Scientist: The target is a helix-turn-helix transcriptional regulator from Agrobacterium, possibly a single domain of it.

Target sequence: MIAPPNVLRAARELVGMKQVDAAEAAGISRRSLQRLETGERGWANAAVLLQTYYENQGVVFIRPANGNGWGLIDNARGDDYSSDKTGTADLD

Starting minibinder: MEKLSEKEKEYVLDYLEQVDPIGEILKKNPDLATFERNPESGAVIIRYKRGGKKRVVILFIDFKKMEEALQ

A model of the two together, with the target as the first chain:
Amino acid sequence: MIAPPNVLRAARELVGMKQVDAAEAAGISRRSLQRLETGERGWANAAVLLQTYYENQGVVFIRPANGNGWGLIDNARGDDYSSDKTGTADLD
Amino acid sequence: MEKLSEKEKEYVLDYLEQVDPIGEILKKNPDLATFERNPESGAVIIRYKRGGKKRVVILFIDFKKMEEALQ
């Protein structure tokens, strides 16, 4: 199952990539990425390549279940936290 | 970004527990994470620290269904 446009855009932002960089890394054209992120139909092959790339970077896609929508888990990059915050559990 | 109520956190963590082991861990210690809602996207964003790194979970929750379940 291919993630919808809003989830794919969230995954790209989660890994911190611009559209041009993500398209190049996934092996699709920038135009294809732009179109699939805006919800245009007919780009399923490009969406598969893009989602596969994010999965290879460590993004876990949680498929909809029990009436709930998609989910994402960022295993790709965890920024090392510095001591710039109070209390370690509060990450606002 | 909007903070979640305690009832909303419980709903979200009940769902997360069904789809990933981190849900059970956070249910036992919900103060280890922050919970915010992006009103534009409808996403719930959960941030926590584990293994010296900041981690992020994003859940696209049906807020209409959540509101119905909570009241």

Colleague: The structures are modeled, so every effect on binding is a prediction rather than a measurement.

Scientist: The first round makes the binder replacements p.Tyr11Thr in helix 1, p.Glu36Tyr in strand 1 and p.Ile58Thr in strand 3. How do they fare?

Colleague: They are disfavored by the calculation, so the starting design remains the parent sequence. Thr58 keeps its backbone hydrogen bond with target Leu72, but puts a polar hydroxyl beside that leucine, a possible cost. Position 11 loses a faint contact with target Asn68, and neither residue at 36 engages the target. No single replacement can be blamed.

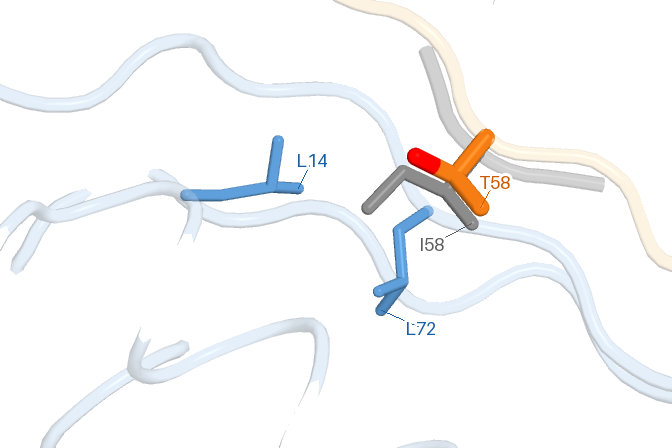
Binder p.Ile58Thr near target Leu14 and Leu72, with the old side chain gray, the new one orange and target residues blue. The close-ups each come from a single predicted structure, whose polar contacts are dashed; the description keeps to bonds found in a majority of the models.

Scientist: What about p.Leu16Phe, in helix 1?

Colleague: It scores level with the parent sequence, which stays. Leu16 has no steady target contact, and the larger ring only grazes target Ile73. Contacts elsewhere come and go with no net benefit.

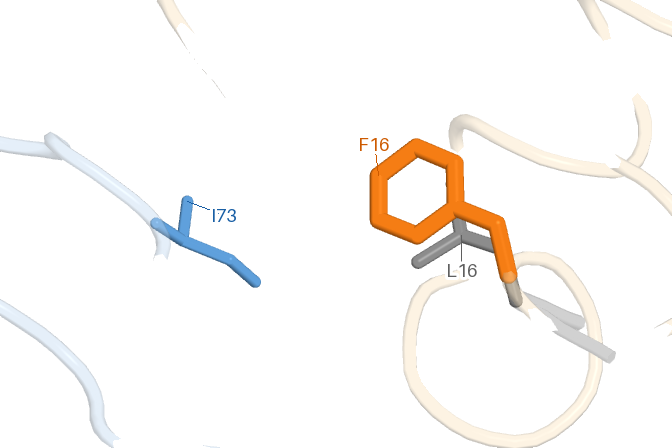
Binder p.Leu16Phe beside target Ile73.

Scientist: And p.Gln18Leu in helix 1, p.Arg55Lys in strand 3 and p.Lys65Arg in helix 3?

Colleague: Predicted binding is essentially unchanged, and none is kept. Leucine cannot make the hydrogen bond from Gln18 to target Asn66, but Arg65 gains one to that residue's backbone, so the effects may cancel. Lys55, like the arginine, only brushes target Asp74 and Asn75.

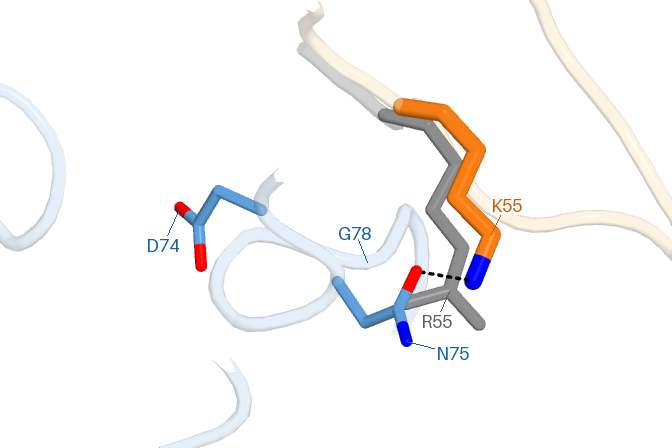
Binder p.Arg55Lys with target Asp74, Asn75 and Gly78.

Scientist: What does p.Val57Ala do in strand 3?

Colleague: The calculation is indifferent, and valine stays. Val57 rests against target Ile73, whereas alanine hardly reaches it or Leu72. That side-chain contact seems to contribute little.

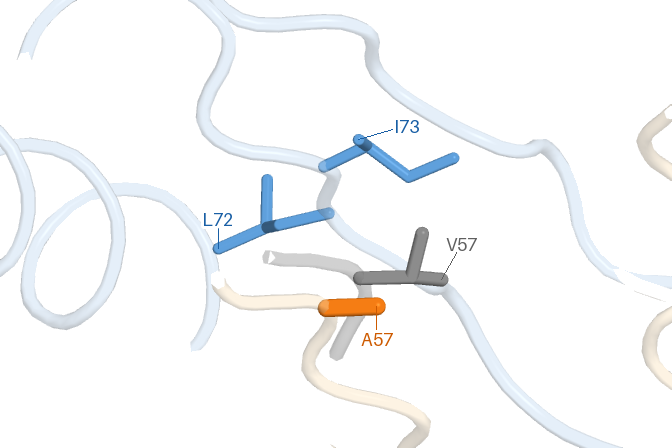
Binder p.Val57Ala facing target Leu72 and Ile73.

Scientist: Next are p.Asp31Tyr and p.Leu32Met in a loop, with p.Ile58Val.

Colleague: They score about the same as the parent sequence and are set aside. Met32 extends the leucine's contact with target Ala89 to Asp90 and Leu91 and adds a backbone hydrogen bond to Thr88, which binder Tyr31 skims. Val58 preserves the interactions with target Leu72. However, binder Lys49 and Lys53 lose contacts, perhaps offsetting the gains.

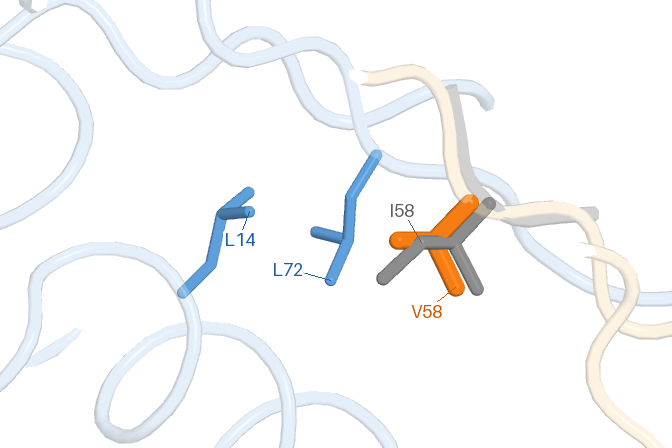
Binder p.Ile58Val with target Leu14 and Leu72.

Scientist: How about p.Lys49Arg in strand 2, p.Val56Thr in strand 3 and p.Lys65Gln?

Colleague: Together they are predicted to strengthen binding greatly, and this becomes the parent sequence. Position 49 trades target Tyr81 and Thr88 for contact with Asp90 and a backbone hydrogen bond with Leu91, in the target's tail. Thr56, shaped much like valine, still meets target Leu14 and pairs with the Asp74 backbone. Gln65 hydrogen-bonds to the backbone of target Asn66, where lysine only grazed Gly67. Binder Tyr15 and Phe60 also gain contacts. The fit may improve at several places, but the credit belongs to the set.

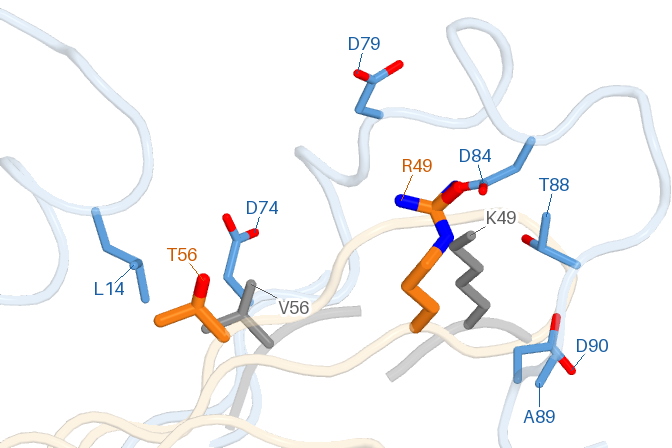
Binder p.Lys49Arg and p.Val56Thr among target Leu14, Asp74, Asp79, Asp84 and Thr88 to Asp90.

Scientist: What if p.Arg49Lys reverses one of those?

Colleague: No real change is predicted, and Arg49 stays. Lysine loses the contact with target Asp90 but keeps the backbone bond with Leu91. Arginine itself therefore seems unnecessary for the previous gain.

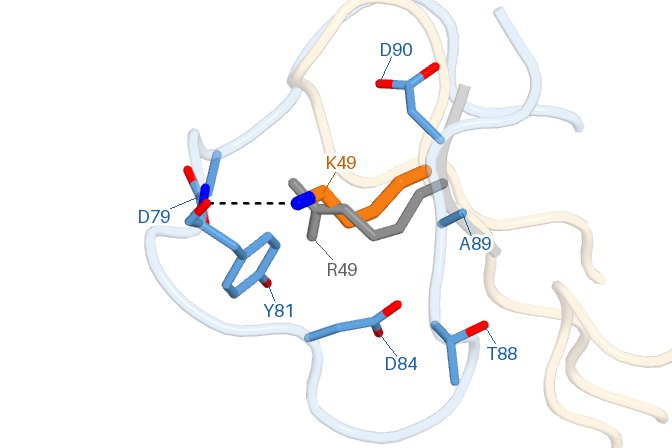
Binder p.Arg49Lys near target Asp79, Tyr81, Asp84 and Thr88 to Asp90.

Scientist: And p.Gln18Asp, p.Arg49Gly and p.Arg55Tyr together?

Colleague: That variant is expected to be a weaker binder and is dropped. The shorter Asp18 loses the hydrogen bond to target Asn66. Gly49 retains the backbone bond with target Leu91 but has no side chain for Asp90. Tyr55 lies against target Asp74 and Asn75 without arginine's hydrogen bond to the latter. Removing positive charge near an aspartate-rich tail may also hurt.

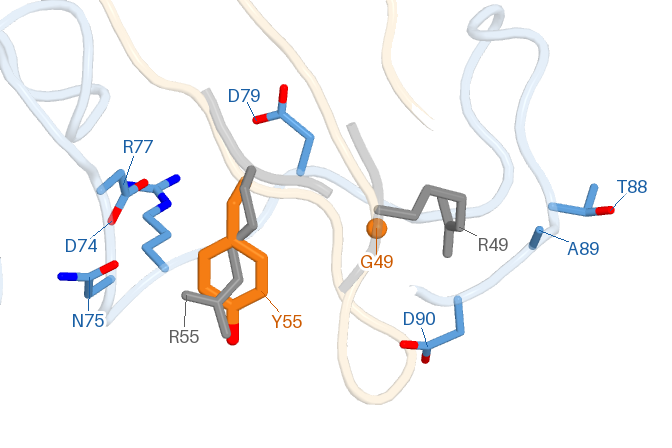
Binder p.Arg49Gly and p.Arg55Tyr with target Asp74, Asn75, Arg77, Asp79 and Thr88 to Asp90.

Scientist: What comes of p.Tyr15Glu in helix 1, p.Ile25Leu in helix 2 and p.Lys54Arg in strand 3?

Colleague: They are predicted to diminish binding sharply, so the parent sequence stands. Tyr15 lies across target Ala65, Asn66 and Asn68, while glutamate holds only Asn68, albeit with a hydrogen bond. Leu25 loosens the contact with target Leu91. Arg54 gains a backbone bond with target Asp79 and contact with Tyr81, apparently too little to compensate.

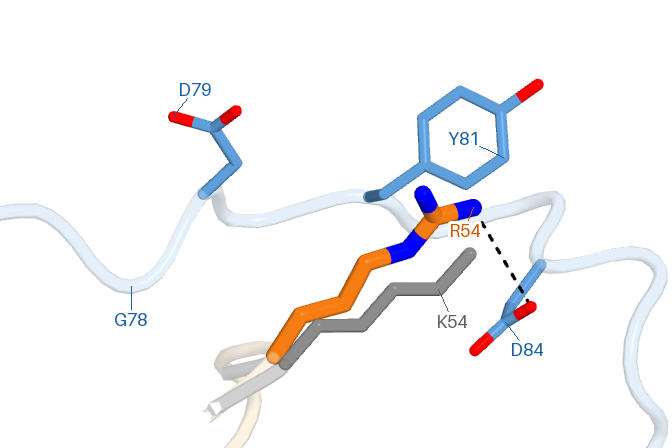
Binder p.Lys54Arg with target Gly78, Asp79, Tyr81 and Asp84.

Scientist: What about p.Phe60Trp, in strand 3?

Colleague: It is favored by the calculation and joins the parent sequence. Tryptophan keeps the backbone bonds with target Gly69 and Trp70 and the contacts with Val7 and Ala10, while reaching on to Gly71 and Leu72. The larger ring system probably covers more of the nonpolar surface between the target's helix and strand.

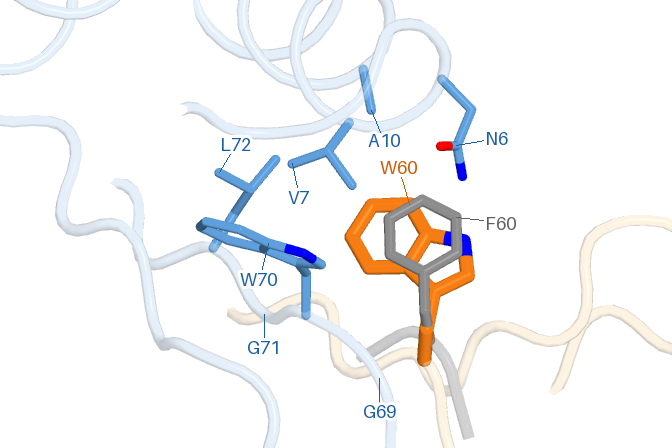
Binder p.Phe60Trp against target Asn6, Val7, Ala10 and Gly69 to Leu72.

Scientist: And p.Tyr15Thr alone?

Colleague: It scores below the parent sequence, so tyrosine stays. Threonine loses target Ala65 and Asn66 and scarcely reaches Asn68, which binder Ile61 also lets go. Since glutamate covered less of this loop too, the broad ring seems to be what suits it.

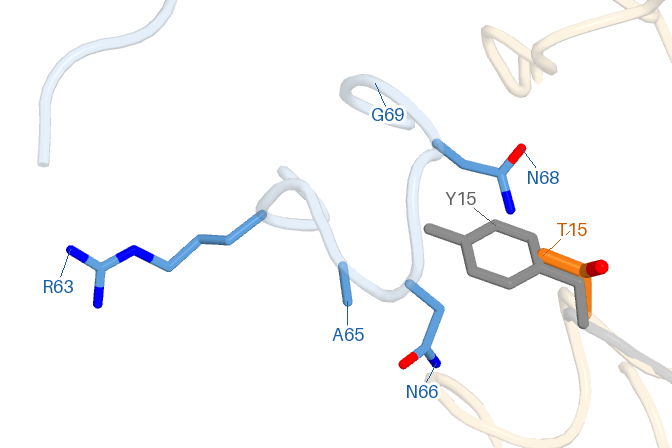
Binder p.Tyr15Thr with target Arg63, Ala65, Asn66, Asn68 and Gly69.

Scientist: How does p.Val57Tyr do?

Colleague: It is strongly disfavored by the calculation and is discarded. Tyrosine still meets target Ile73, though binder Asp20 no longer does. The contacts hardly explain so large a drop. Given that alanine was tolerated earlier, crowding is a reasonable guess.

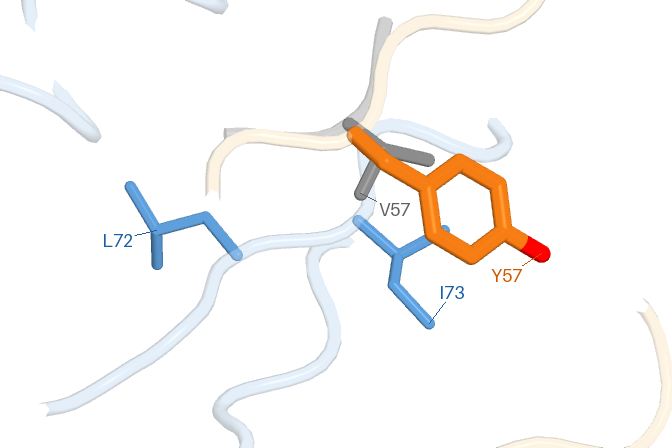
Binder p.Val57Tyr beside target Leu72 and Ile73.

Scientist: Then p.Tyr48Phe in strand 2, with p.Leu59Asp and p.Trp60Tyr in strand 3?

Colleague: The variant scores far below the parent sequence and is not kept. No reliable bound arrangement emerges, so its contacts are unknown. In the parent sequence, Tyr48 meets target Leu91, and Leu59 sits lightly by target Ile62, Trp70 and Gly71. Aspartate would put a charge in that nonpolar setting, and it tends to suit strands poorly, but the other replacements could contribute.

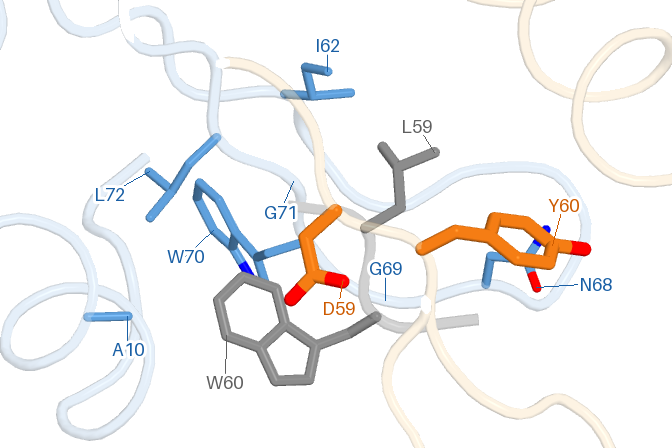
Binder p.Trp60Tyr and p.Leu59Asp laid onto the earlier design's pose, near target Ala10, Ile62 and Asn68 to Leu72.

Scientist: What of p.Arg55Leu, p.Thr56Ile and p.Val57Thr, side by side in strand 3?

Colleague: Predicted binding holds about steady, and the parent sequence is retained. Leu55 swaps a hydrogen bond to the target's Ala76 backbone for contact with Asp74. Ile56 loses target Leu14 but still pairs with Asp74, and Thr57 stays against target Ile73. Preserved backbone pairing may explain the tolerance.

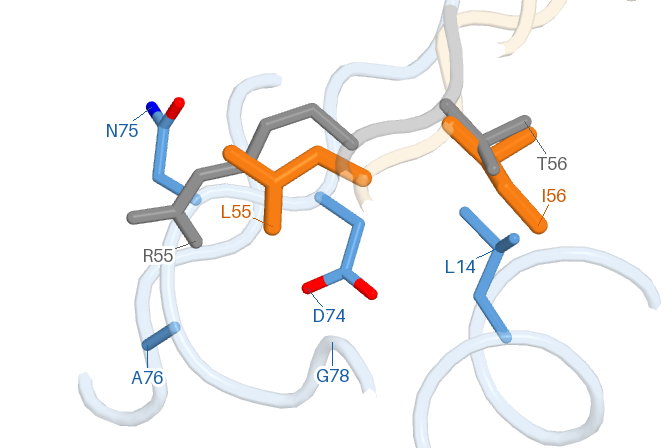
Binder p.Thr56Ile and p.Arg55Leu with target Leu14, Asp74 to Ala76 and Gly78.

Scientist: And p.Arg50Gln in strand 2, with p.Arg55Glu and p.Leu59Phe?

Colleague: These are predicted to weaken binding greatly and are left behind. Gln50 loses contact with target Leu91. Glu55 gives up the bond to target Ala76 and brings negative charge near Asp74, so repulsion is plausible. Phe59 presses more closely on target Ile62 and Gly71, yet binder Trp60 loses contact with Gly69, perhaps nudged by its bulkier neighbor.

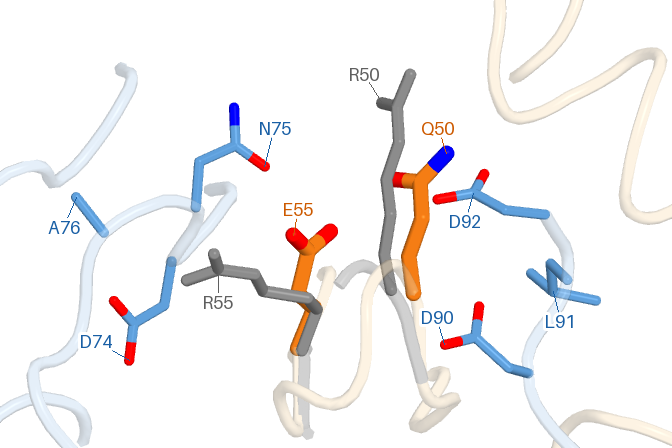
Binder p.Arg55Glu and p.Arg50Gln near target Asp74 to Ala76 and Asp90 to Asp92.

Scientist: What happens with p.Leu59Val, p.Trp60Leu and, in the following loop, p.Asp62Glu?

Colleague: A much weaker binder is expected, so none carries forward. Leu60 keeps the backbone bonds but loses target Val7, Ala10, Gly71 and Leu72. Val59 touches the target as lightly as leucine did, and Glu62 keeps the backbone bond to target Asn68 while adding Gly67. The missing ring is the likeliest cause, though it is not isolated.

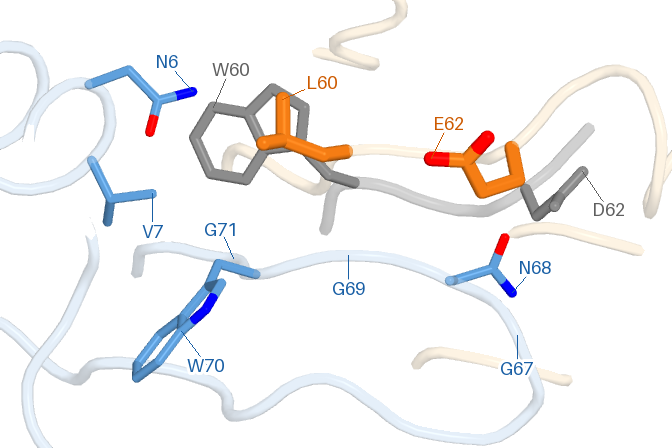
Binder p.Trp60Leu and p.Asp62Glu with target Asn6, Val7 and Gly67 to Gly71.

Scientist: Does p.Arg49Lys behave differently with Trp60 present?

Colleague: It again scores on a par with the parent sequence, which keeps arginine. The backbone bond with target Leu91 persists, and lysine adds contact with Thr88. Either long, basic side chain appears to serve.

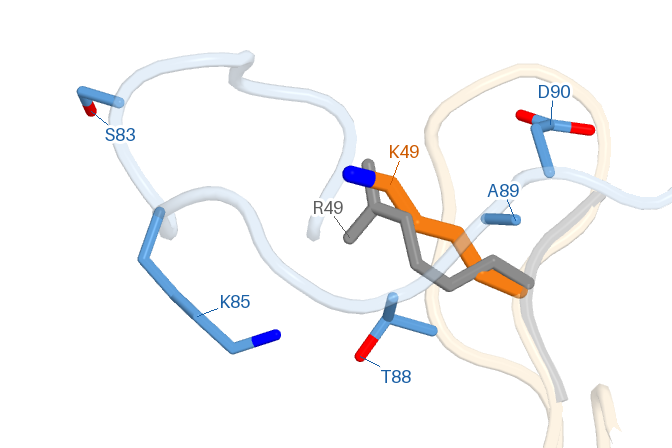
Binder p.Arg49Lys near target Ser83, Lys85 and Thr88 to Asp90.

Scientist: And p.Leu26Glu in helix 2, p.Asn29Lys in the next loop and p.Leu59Phe?

Colleague: They score far below the parent sequence and are not adopted. The binder shifts on the target. Glu26 and Lys29 lose touch with target Leu91, as do binder Ile25, Leu32 and Tyr48, suggesting that the new charges disrupt a nonpolar pocket for that leucine. Phe59 again meets target Ile62 and Gly71 and may share the blame.

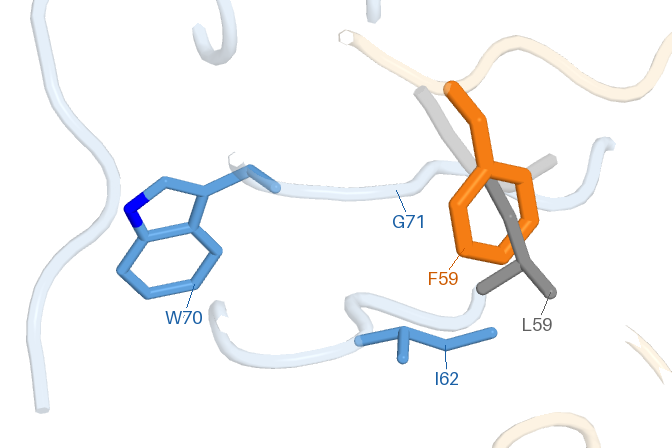
Binder p.Leu59Phe with target Ile62, Trp70 and Gly71.

Scientist: Which design comes out best overall?

Colleague: The one carrying p.Lys49Arg, p.Val56Thr, p.Phe60Trp and p.Lys65Gln. It has a confidently modeled interface and is expected to be a much stronger binder than the starting design.

Final sequence: MEKLSEKEKEYVLDYLEQVDPIGEILKKNPDLATFERNPESGAVIIRYRRGGKKRTVILWIDFKQMEEALQ

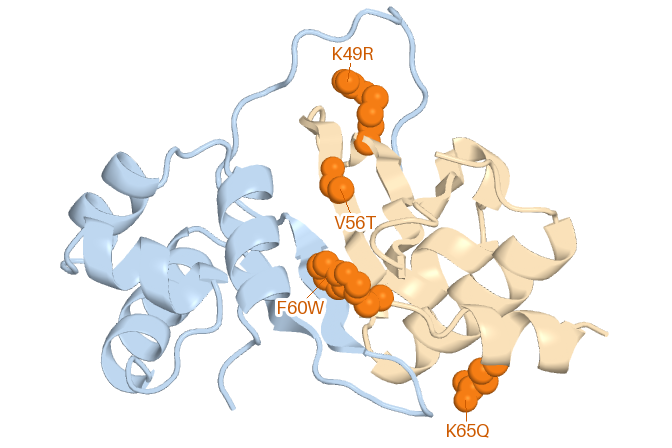
The final complex, with the target pale blue, the binder pale orange and side chains that differ from the start as orange spheres.

Scientist: So what does this target want from a binder?

Colleague: The predictions favor a strand whose backbone pairs with target Gly69, Trp70, Leu72 and Asp74, through binder positions 56, 58 and 60. Position 60 does best with tryptophan, spanning target Val7, Ala10 and Leu72. Position 58 suits a branched nonpolar side chain, and 56 accepts threonine or isoleucine. Tyrosine is preferred at binder position 15, covering the target's loop around Asn66, with glutamines at 18 and 65 supplying hydrogen bonds there.

In the target's tail, Leu91 is cradled by binder Ile25, Leu26, Leu32, Tyr48 and Arg50, and pairs with the backbone of position 49, where arginine and lysine do equally well.

The predictions argue against bulk at 57 and a small side chain at 15. On the less certain evidence of combined replacements, they also disfavor losing the ring at 60, replacing Leu59, putting charge at 26, and placing an acidic residue at 55 beside the target's aspartates.